# Reading a minibinder's interface with PCu(A)C

The target is the copper chaperone PCu(A)C from Sphingomonas.

Target sequence: MRYLANLLPLLMITGCGSPAAPEVMVTEVWARAVAPGQTTGAVYMTIANKGDDGDRLLAAKASVAPSAMLHRSTTTNGIVSMEMVKSLDIPAHGKAVLAPGGTHLMMTGLTVPLSPGDRFFVDFTFERSGHQTASGKVAVAGAR

Starting binder: MIEIIEIKPKYYEKENGKRYIQFRVEYEKEDDGGEKETQTVYIKAPSEMEKYAKKEIEFVISEL

Co-folded model of the target and the binder:
């Protein structure tokens, strides 16, 4: 009885090279100041993807708030429309930008003020890239 | 300086069964000369966002 008869051929290397994958990086994480007594705030950032495949941001949590979610605000004909963003696409060789007047990470349940210069962390859950953490800063006076 | 004067919700249902809320927000804006103006903005959101939309109204106005 031969137990070695079905050894794989050495020429069956079909997967040379890396599979397409995302390569996400979160930068420019910042928040506006939040005065005492206010319980909501917004976090802005840039999420770049240098990879050959897309990714998707599924969730994010800010260290200073018990709850956070992606929102988008748009203004059309003088009406501001808010929309919940369930997930945010991060295209291959591209980026997603969260900026004032557009998409943002809305924090709720804030119990402490956010003063200019304060630091915080955001934990991200990406569909493909998994968990990542980035540090952020509360904007100083006169910043965007 | 912005000071919220009044927030009035109005509830809508579209023919597809989806429900929306529209806030009529009246607020006072003070210019550099101390002169105050009352302004109105309409903020629209899906009904499931009502508690979040209410909490972030001042933030939304500050971005106008």
């Amino acid at each position: 009885m031969r137990y070695l008869a079905n050894l794989l051929p050495l020429l069956m290397i079909t997967g040379c090279g890396s599979p397409a994958a995302p390569e996400v990086m979160v930068t420019e994480v910042w928040a506006r100041a939040v005065a005492p007594g206010q319980t909501t705030g917004a976090v802005y950032m840039t999420i770049a993807n240098k990879g050959d495949d897309g990714d998707r941001l599924l969730a994010a949590k800010a260290s200073v708030a018990p709850s956070a979610m992606l929102h988008r605000s748009t203004t059309t004909n003088g009406i501001v429309s808010m929309e919940m963003v369930k997930s945010l696409d991060i295209p291959a060789h591209g980026k997603a930008v969260l900026a004032p007047g557009g998409t943002h990470l809305m924090m709720t349940g804030l119990t402490v003020p956010l003063s200019p210069g304060d630091r915080f962390f955001v934990d991200f859950t990406f569909e493909r890239s998994g968990h990542q953490t980035a540090s952020g800063k509360v904007a100083v006076a006169g910043a965007r | 300086m912005i000071e919220i004067i009044e927030i009035k919700p109005k509830y809508y249902e579209k023919e597809n069964g989806k429900r929306y809320i529209q806030f009529r927000v009246e607020y006072e804006k003070e210019d550099d000369g101390g002169e105050k103006e009352t302004q109105t903005v309409y903020i629209k959101a899906p009904s499931e966002m009502e508690k979040y939309a209410k909490k972030e109204i001042e933030f939304v106005i500050s971005e106008l």

Every structure and outcome here is a computed prediction, and no affinity has been measured.

## The binder's helix

Are the helix mutations K54P and K55L likely to make the binder stickier?

Result: No, likely less sticky. Binder Lys54 has no steady partner and Lys55 only grazes target Thr40, yet the variant cannot be placed reliably. Proline may disrupt the helix, although the pair does not isolate its effect.

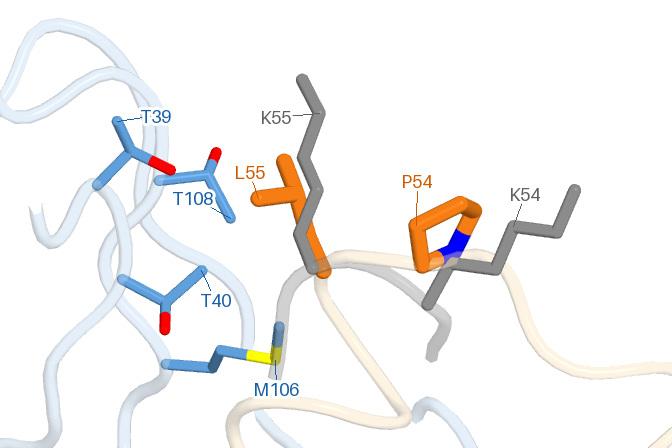
K54P and K55L near target Thr40 and Thr108, with old side chains gray, new ones orange and target residues blue. The close-ups each come from a single predicted structure, whose polar contacts are dashed; the description keeps to bonds found in a majority of the models.

Which word describes the predicted effect of M49I, E56M and E58K on binding?

Result: Decline. In the starting binder, Met49 lies against target His71 and Met82 through Met84, Glu56 hydrogen-bonds to that histidine, and Glu58 has no steady partner. The variant yields no trustworthy complex, leaving the cause open.

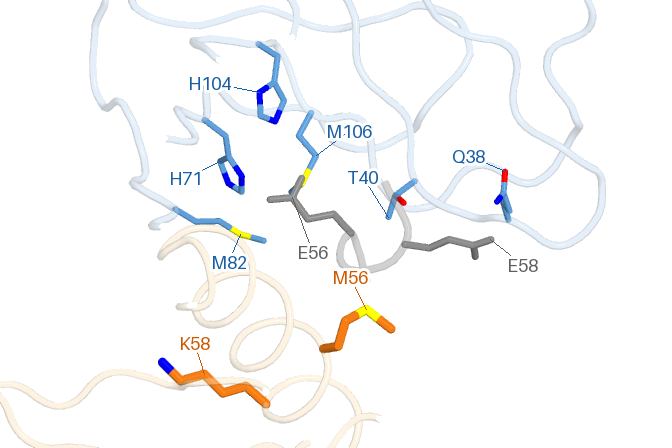
E56M and E58K, overlaid on the earlier pose, near target Gln38, His71 and Met82.

Which is predicted to bind more tightly, the Y52F, A53P variant or its parent, still the starting sequence?

Result: The parent sequence. There, binder Tyr52 rests on target Met69 and binder Ala53 brushes target Met82. The variant's placement is uncertain, perhaps again because proline lacks the backbone NH that a helix uses for hydrogen bonding.

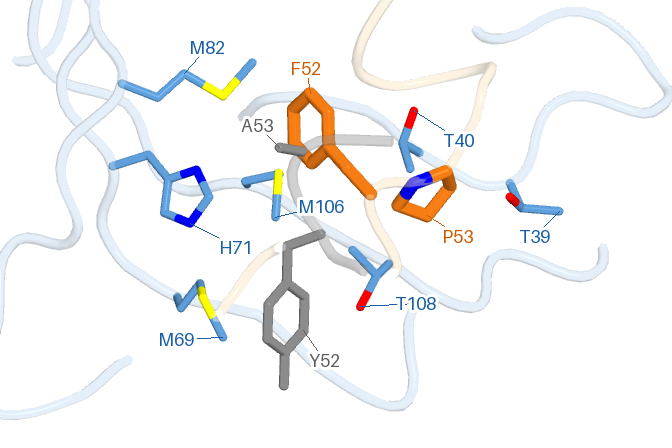
Y52F and A53P, overlaid on the earlier pose, near target Met69 and Met82.

Are A45I and K55L likely to make the binder stickier?

Result: Yes, likely much stickier, and this becomes the parent sequence. Binder position 45 still only grazes target Met82, but binder Leu55 now settles against target Thr40 and Thr108, whose methyl groups suit a nonpolar neighbor. Binder Glu58 also gains a hydrogen bond to target Thr39. The contacts suggest Leu55 matters more, though neither mutation is tested alone.

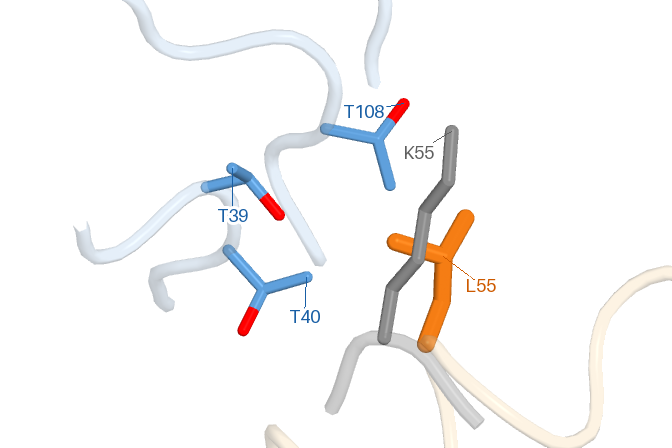
K55L beside target Thr39, Thr40 and Thr108.

## The paired strand and the neighboring helix

What are the strand mutations I43L and K44V predicted to do to binding?

Result: Weaken. Binder Val44 keeps the backbone hydrogen bonds to target Val80 and Met82, and binder Leu43 meets both residues more fully than isoleucine does. Binder Glu56 loses touch with target Met82, but the contacts do not clearly explain the decline.

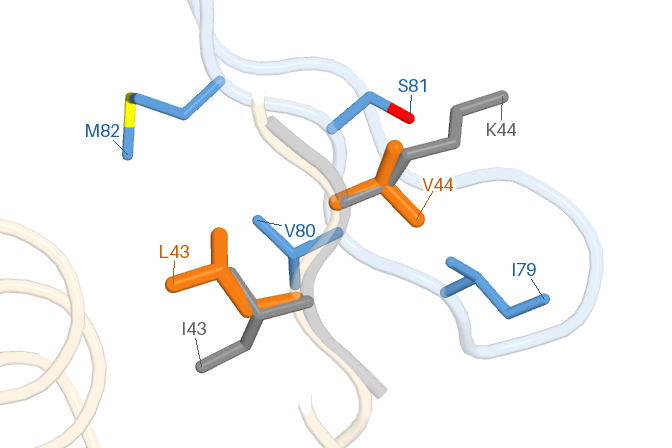
I43L and K44V along target Ile79 through Met82.

Which should bind more tightly, the E56T, S62Q variant or the parent sequence?

Result: Neither; they look equivalent in prediction, so the parent stays. Binder Thr56 keeps contact with target Met82 but gives up the hydrogen bond to His71, while binder Gln62 gains bonds to target Gln38 and Thr40. Binder Glu58 also loses its bond to target Thr39, so gains and losses may cancel.

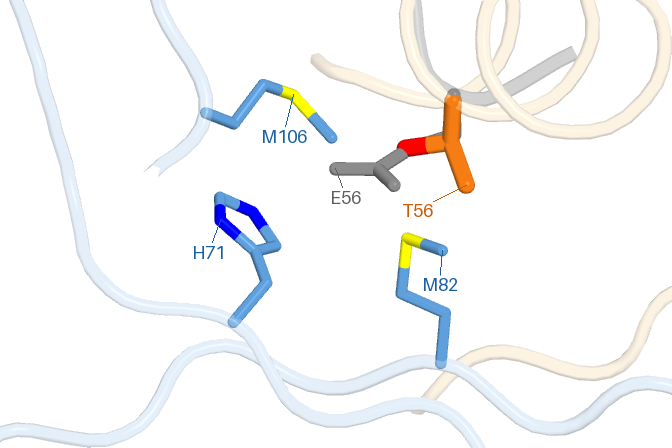
E56T near target His71, Met82 and Met106.

## The helix end and tail

Are Q22I and E63R likely to strengthen the binder's hold?

Result: No, it is likely far weaker, with no dependable bound structure. Binder Gln22 only skims target Ile79, but binder Glu63 forms a salt bridge with target Arg32 and a hydrogen bond with Tyr44. An arginine here plausibly turns attraction into repulsion.

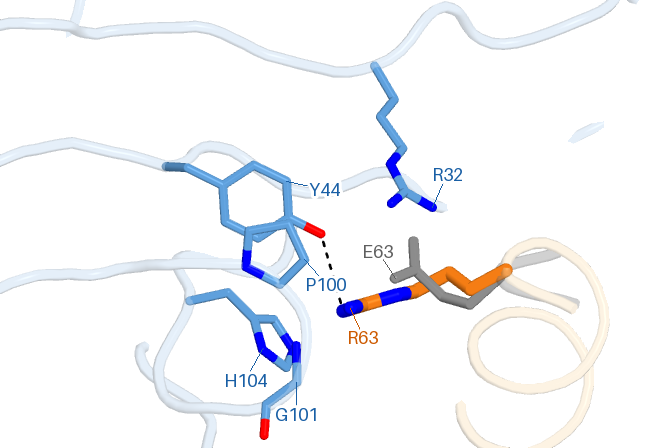
E63R near target Arg32 and Tyr44.

What verdict sums up the predicted binding consequence of I43G with E63D?

Result: Decline, and a large one, with no reliable placement. Binder Ile43 has little target contact, but glycine may loosen its strand. Aspartate keeps the charge of binder Glu63 with less reach toward target Arg32 and Tyr44. Either could contribute.

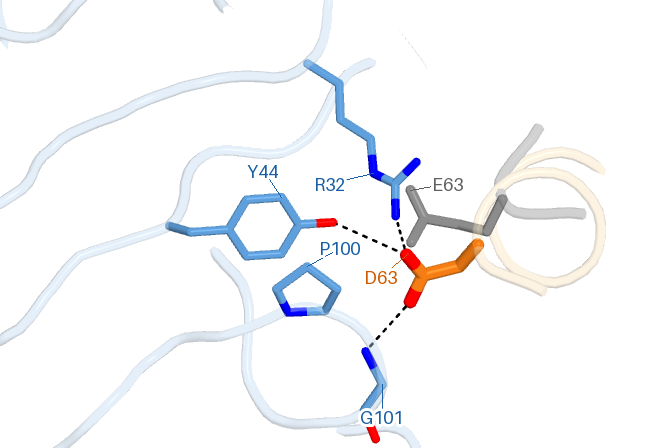
E63D near target Arg32, Tyr44 and Pro100.

Does the I43Y, F59Q variant or the parent sequence have the tighter predicted binding?

Result: The parent, by far. Its Phe59 fills a patch formed by target Gly41, Ala42, Met82, His104 and Met106. Polar glutamine is probably a poor substitute for that ring, though bulk at the lightly engaged binder position 43 may also hurt. The variant finds no convincing fit.

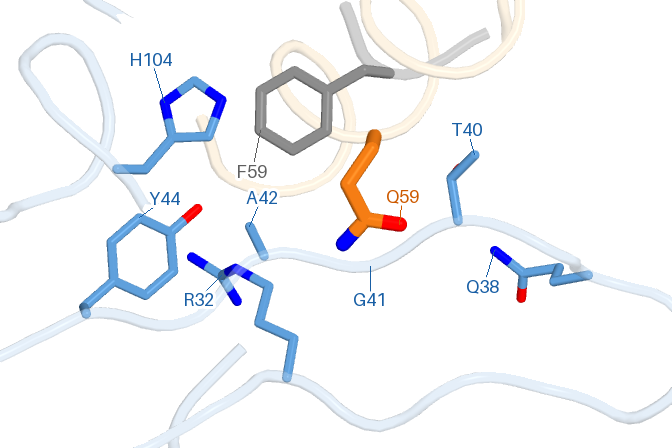
F59Q near target Gly41, Ala42 and His104.

Are Y42F, E56H and E63W likely to make the binder stickier?

Result: No, likely much less sticky, and the variant's position is unresolved. Phenylalanine could in principle preserve binder Tyr42's contact with target Ile79. The other mutations remove the acidic partners of target His71 and Arg32 and add rings that may be hard to accommodate.

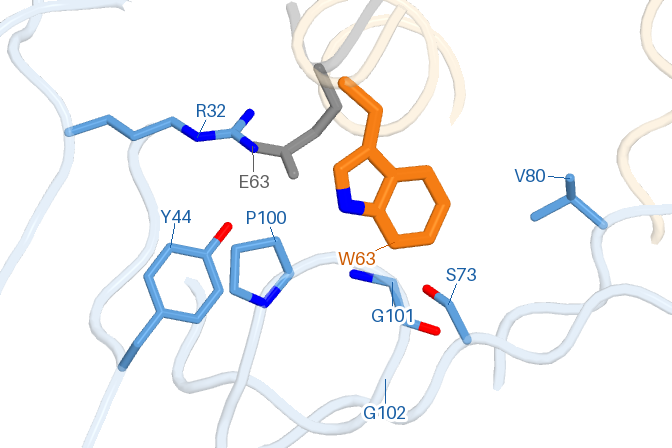
E63W near target Arg32, Tyr44 and Pro100.

## Along the strand and helix face

Which word captures the predicted effect of Y42R and Y52M on binding?

Result: Improvement, and both mutations enter the parent sequence. Like the tyrosine it replaces, binder Arg42 lies against target Ile79 and pairs through its backbone with Val80. Binder position 52 shifts from target Met84 to Met69, a reasonable partner for flexible, nonpolar methionine. These modest changes leave the gain largely unexplained.

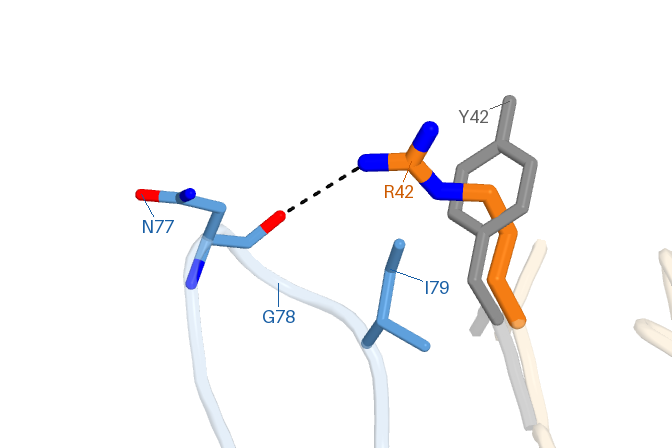
Y42R beside target Asn77, Gly78 and Ile79.

Which is expected to bind more tightly, the E56Q, E58W variant or the new parent sequence?

Result: The parent, by a wide margin. Binder Gln56 still hydrogen-bonds to target His71, but binder Trp58 has no steady contact, whereas glutamate bonds to target Thr39. Binder Phe59 also loses target Thr40 and Gly41, and the salt bridge to target Arg32 disappears. Losing Glu58 may loosen this end of the helix.

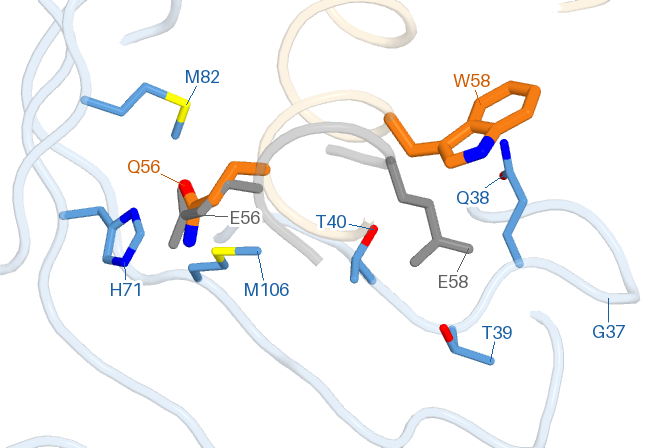
E56Q and E58W near target Thr39, His71 and Met82.

Are L55V and S62F likely to improve the binder's grip?

Result: No, it is likely much weaker. Binder Val55 still reaches target Thr40 and Thr108. Binder Ser62 hydrogen-bonds to target Gln38 in this parent, while phenylalanine merely brushes it, and binder Lys44 loses contact with target Ser81. A polar residue may suit position 62 better, but the shorter valine could share the blame.

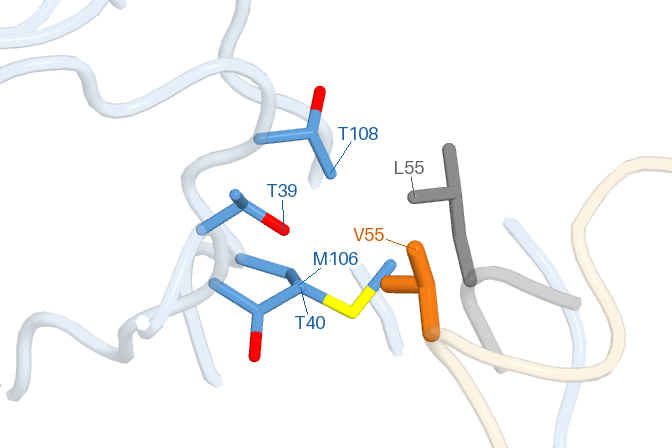
L55V near target Thr40, Met106 and Thr108.

How is binding predicted to change with I43T and F59Y?

Result: Decline, and steeply, with no credible complex. Binder Phe59 is surrounded by target residues including Ala42, His104 and Met106, which may leave no place for tyrosine's hydroxyl. Binder Ile43 only skims target Val80, although making it polar could affect the binder's fold.

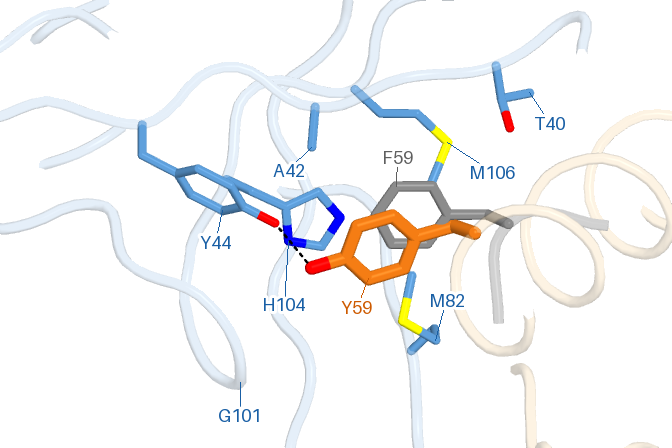
F59Y among target Ala42, Tyr44, His104 and Met106.

Which should hold the target more tightly, the I45L, E63D variant or the parent sequence?

Result: The parent is predicted to. Binder Leu45 gains fuller contact with target Met82, and binder Asp63 keeps the salt bridge to target Arg32. However, the shorter acid no longer lies along that arginine, and binder Leu55 loses target Thr108. Those losses may outweigh the gain.

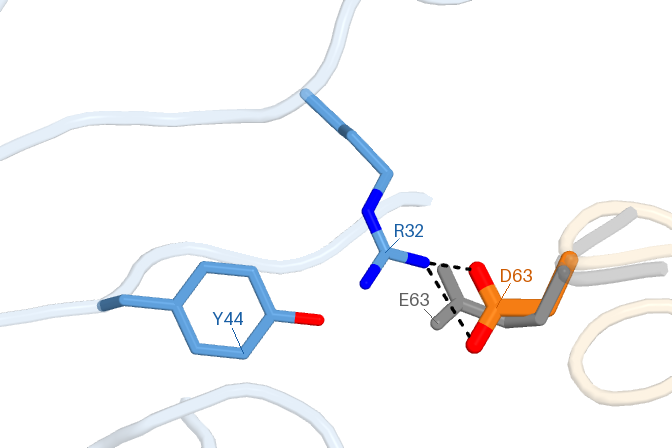
E63D beside target Arg32 and Tyr44.

Are Q22W and F59T likely to make the binder stickier?

Result: No, likely far less sticky. Binder position 22 contacts target Ile79 either way, but binder Thr59 loses the ring's whole patch and only grazes target Tyr44. The bond to target Thr39 and the salt bridge to Arg32 also vanish. Added packing along the binder's strand apparently cannot compensate.

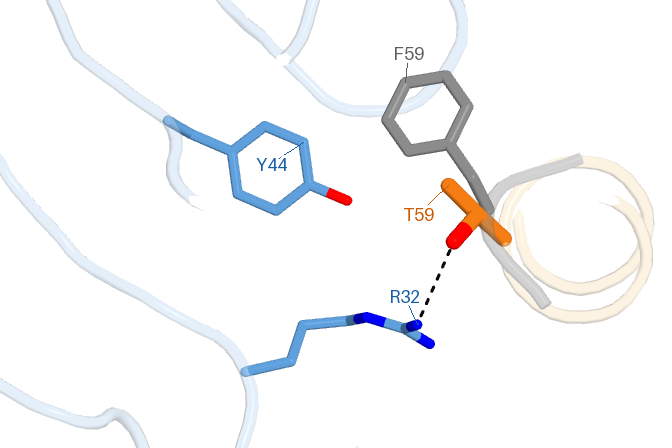
F59T near target Arg32 and Tyr44, with the old binder overlaid on the new pose.

Which word describes the expected binding consequence of I43V, L55Q and E58P?

Result: Decline, a large one, and the bound arrangement is uncertain. In the binder, Val43 trims a marginal contact residue, Gln55 replaces the leucine facing target Thr40 and Thr108, and Pro58 removes the acid bonded to target Thr39. Proline may also distort the helix.

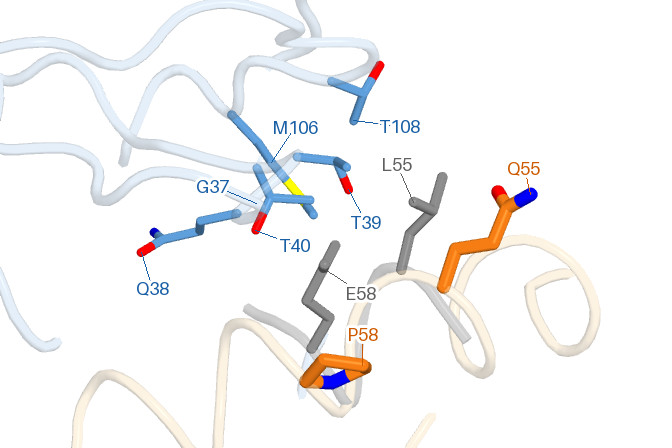
L55Q and E58P, overlaid on the earlier pose, near target Thr39, Thr40 and Thr108.

Which is predicted to bind more tightly, the E56V, E63G, L64Q variant or the parent sequence?

Result: The variant, which is carried forward. Binder Val56 stays against target Met82 without bonding to His71. Binder Gly63 trades the salt bridge for a backbone hydrogen bond to target Arg32. Where binder Leu64 has no steady contact, Gln64 bonds through its backbone to target Arg32, bonds to the backbones of target Ala33 and Ala42, and rests against Gly41. Glycine's flexibility may let the tail settle there, though no mutation is isolated.

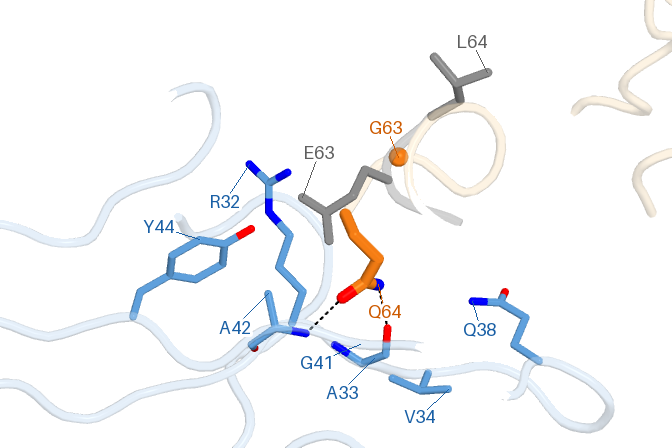
E63G and L64Q near target Arg32, Ala33 and Ala42, with the old binder overlaid on the new pose.

## The whole interface

The best design carries Y42R, A45I, Y52M, K55L, E56V, E63G and L64Q, and is predicted to bind far better than the start, in a confidently modelled complex.

Final binder: MIEIIEIKPKYYEKENGKRYIQFRVEYEKEDDGGEKETQTVRIKIPSEMEKMAKLVIEFVISGQ

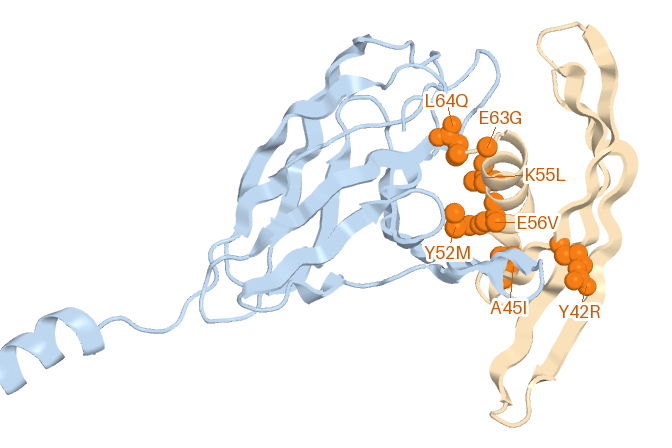
The final complex, with the target pale blue, the binder pale orange and side chains that differ from the start as orange spheres.

The predictions favor a binder strand whose positions 42 and 44 pair through the backbone with target Val80 and Met82, with long side chains lying over target Ile79 and Ser81. On the binder's helix, they favor Phe59 in the patch around target Ala42, His104 and Met106, nonpolar Leu55 against target Thr40 and Thr108, and Glu58 hydrogen-bonding to target Thr39 and Thr40. Valines at binder positions 56 and 60 can cover target Met82 and Val80, and a bond to target His71 appears dispensable. The favored tail engages target Arg32, through either Glu63 or, in the best design, the backbone of Gly63 and Gln64.

The predictions disfavor variants that put proline in the helix, replace Phe59 or Ile43, place large aromatics at 58, 62 or 63, or put arginine or aspartate at 63. Each of these changes comes with other mutations, so each warning is an inference.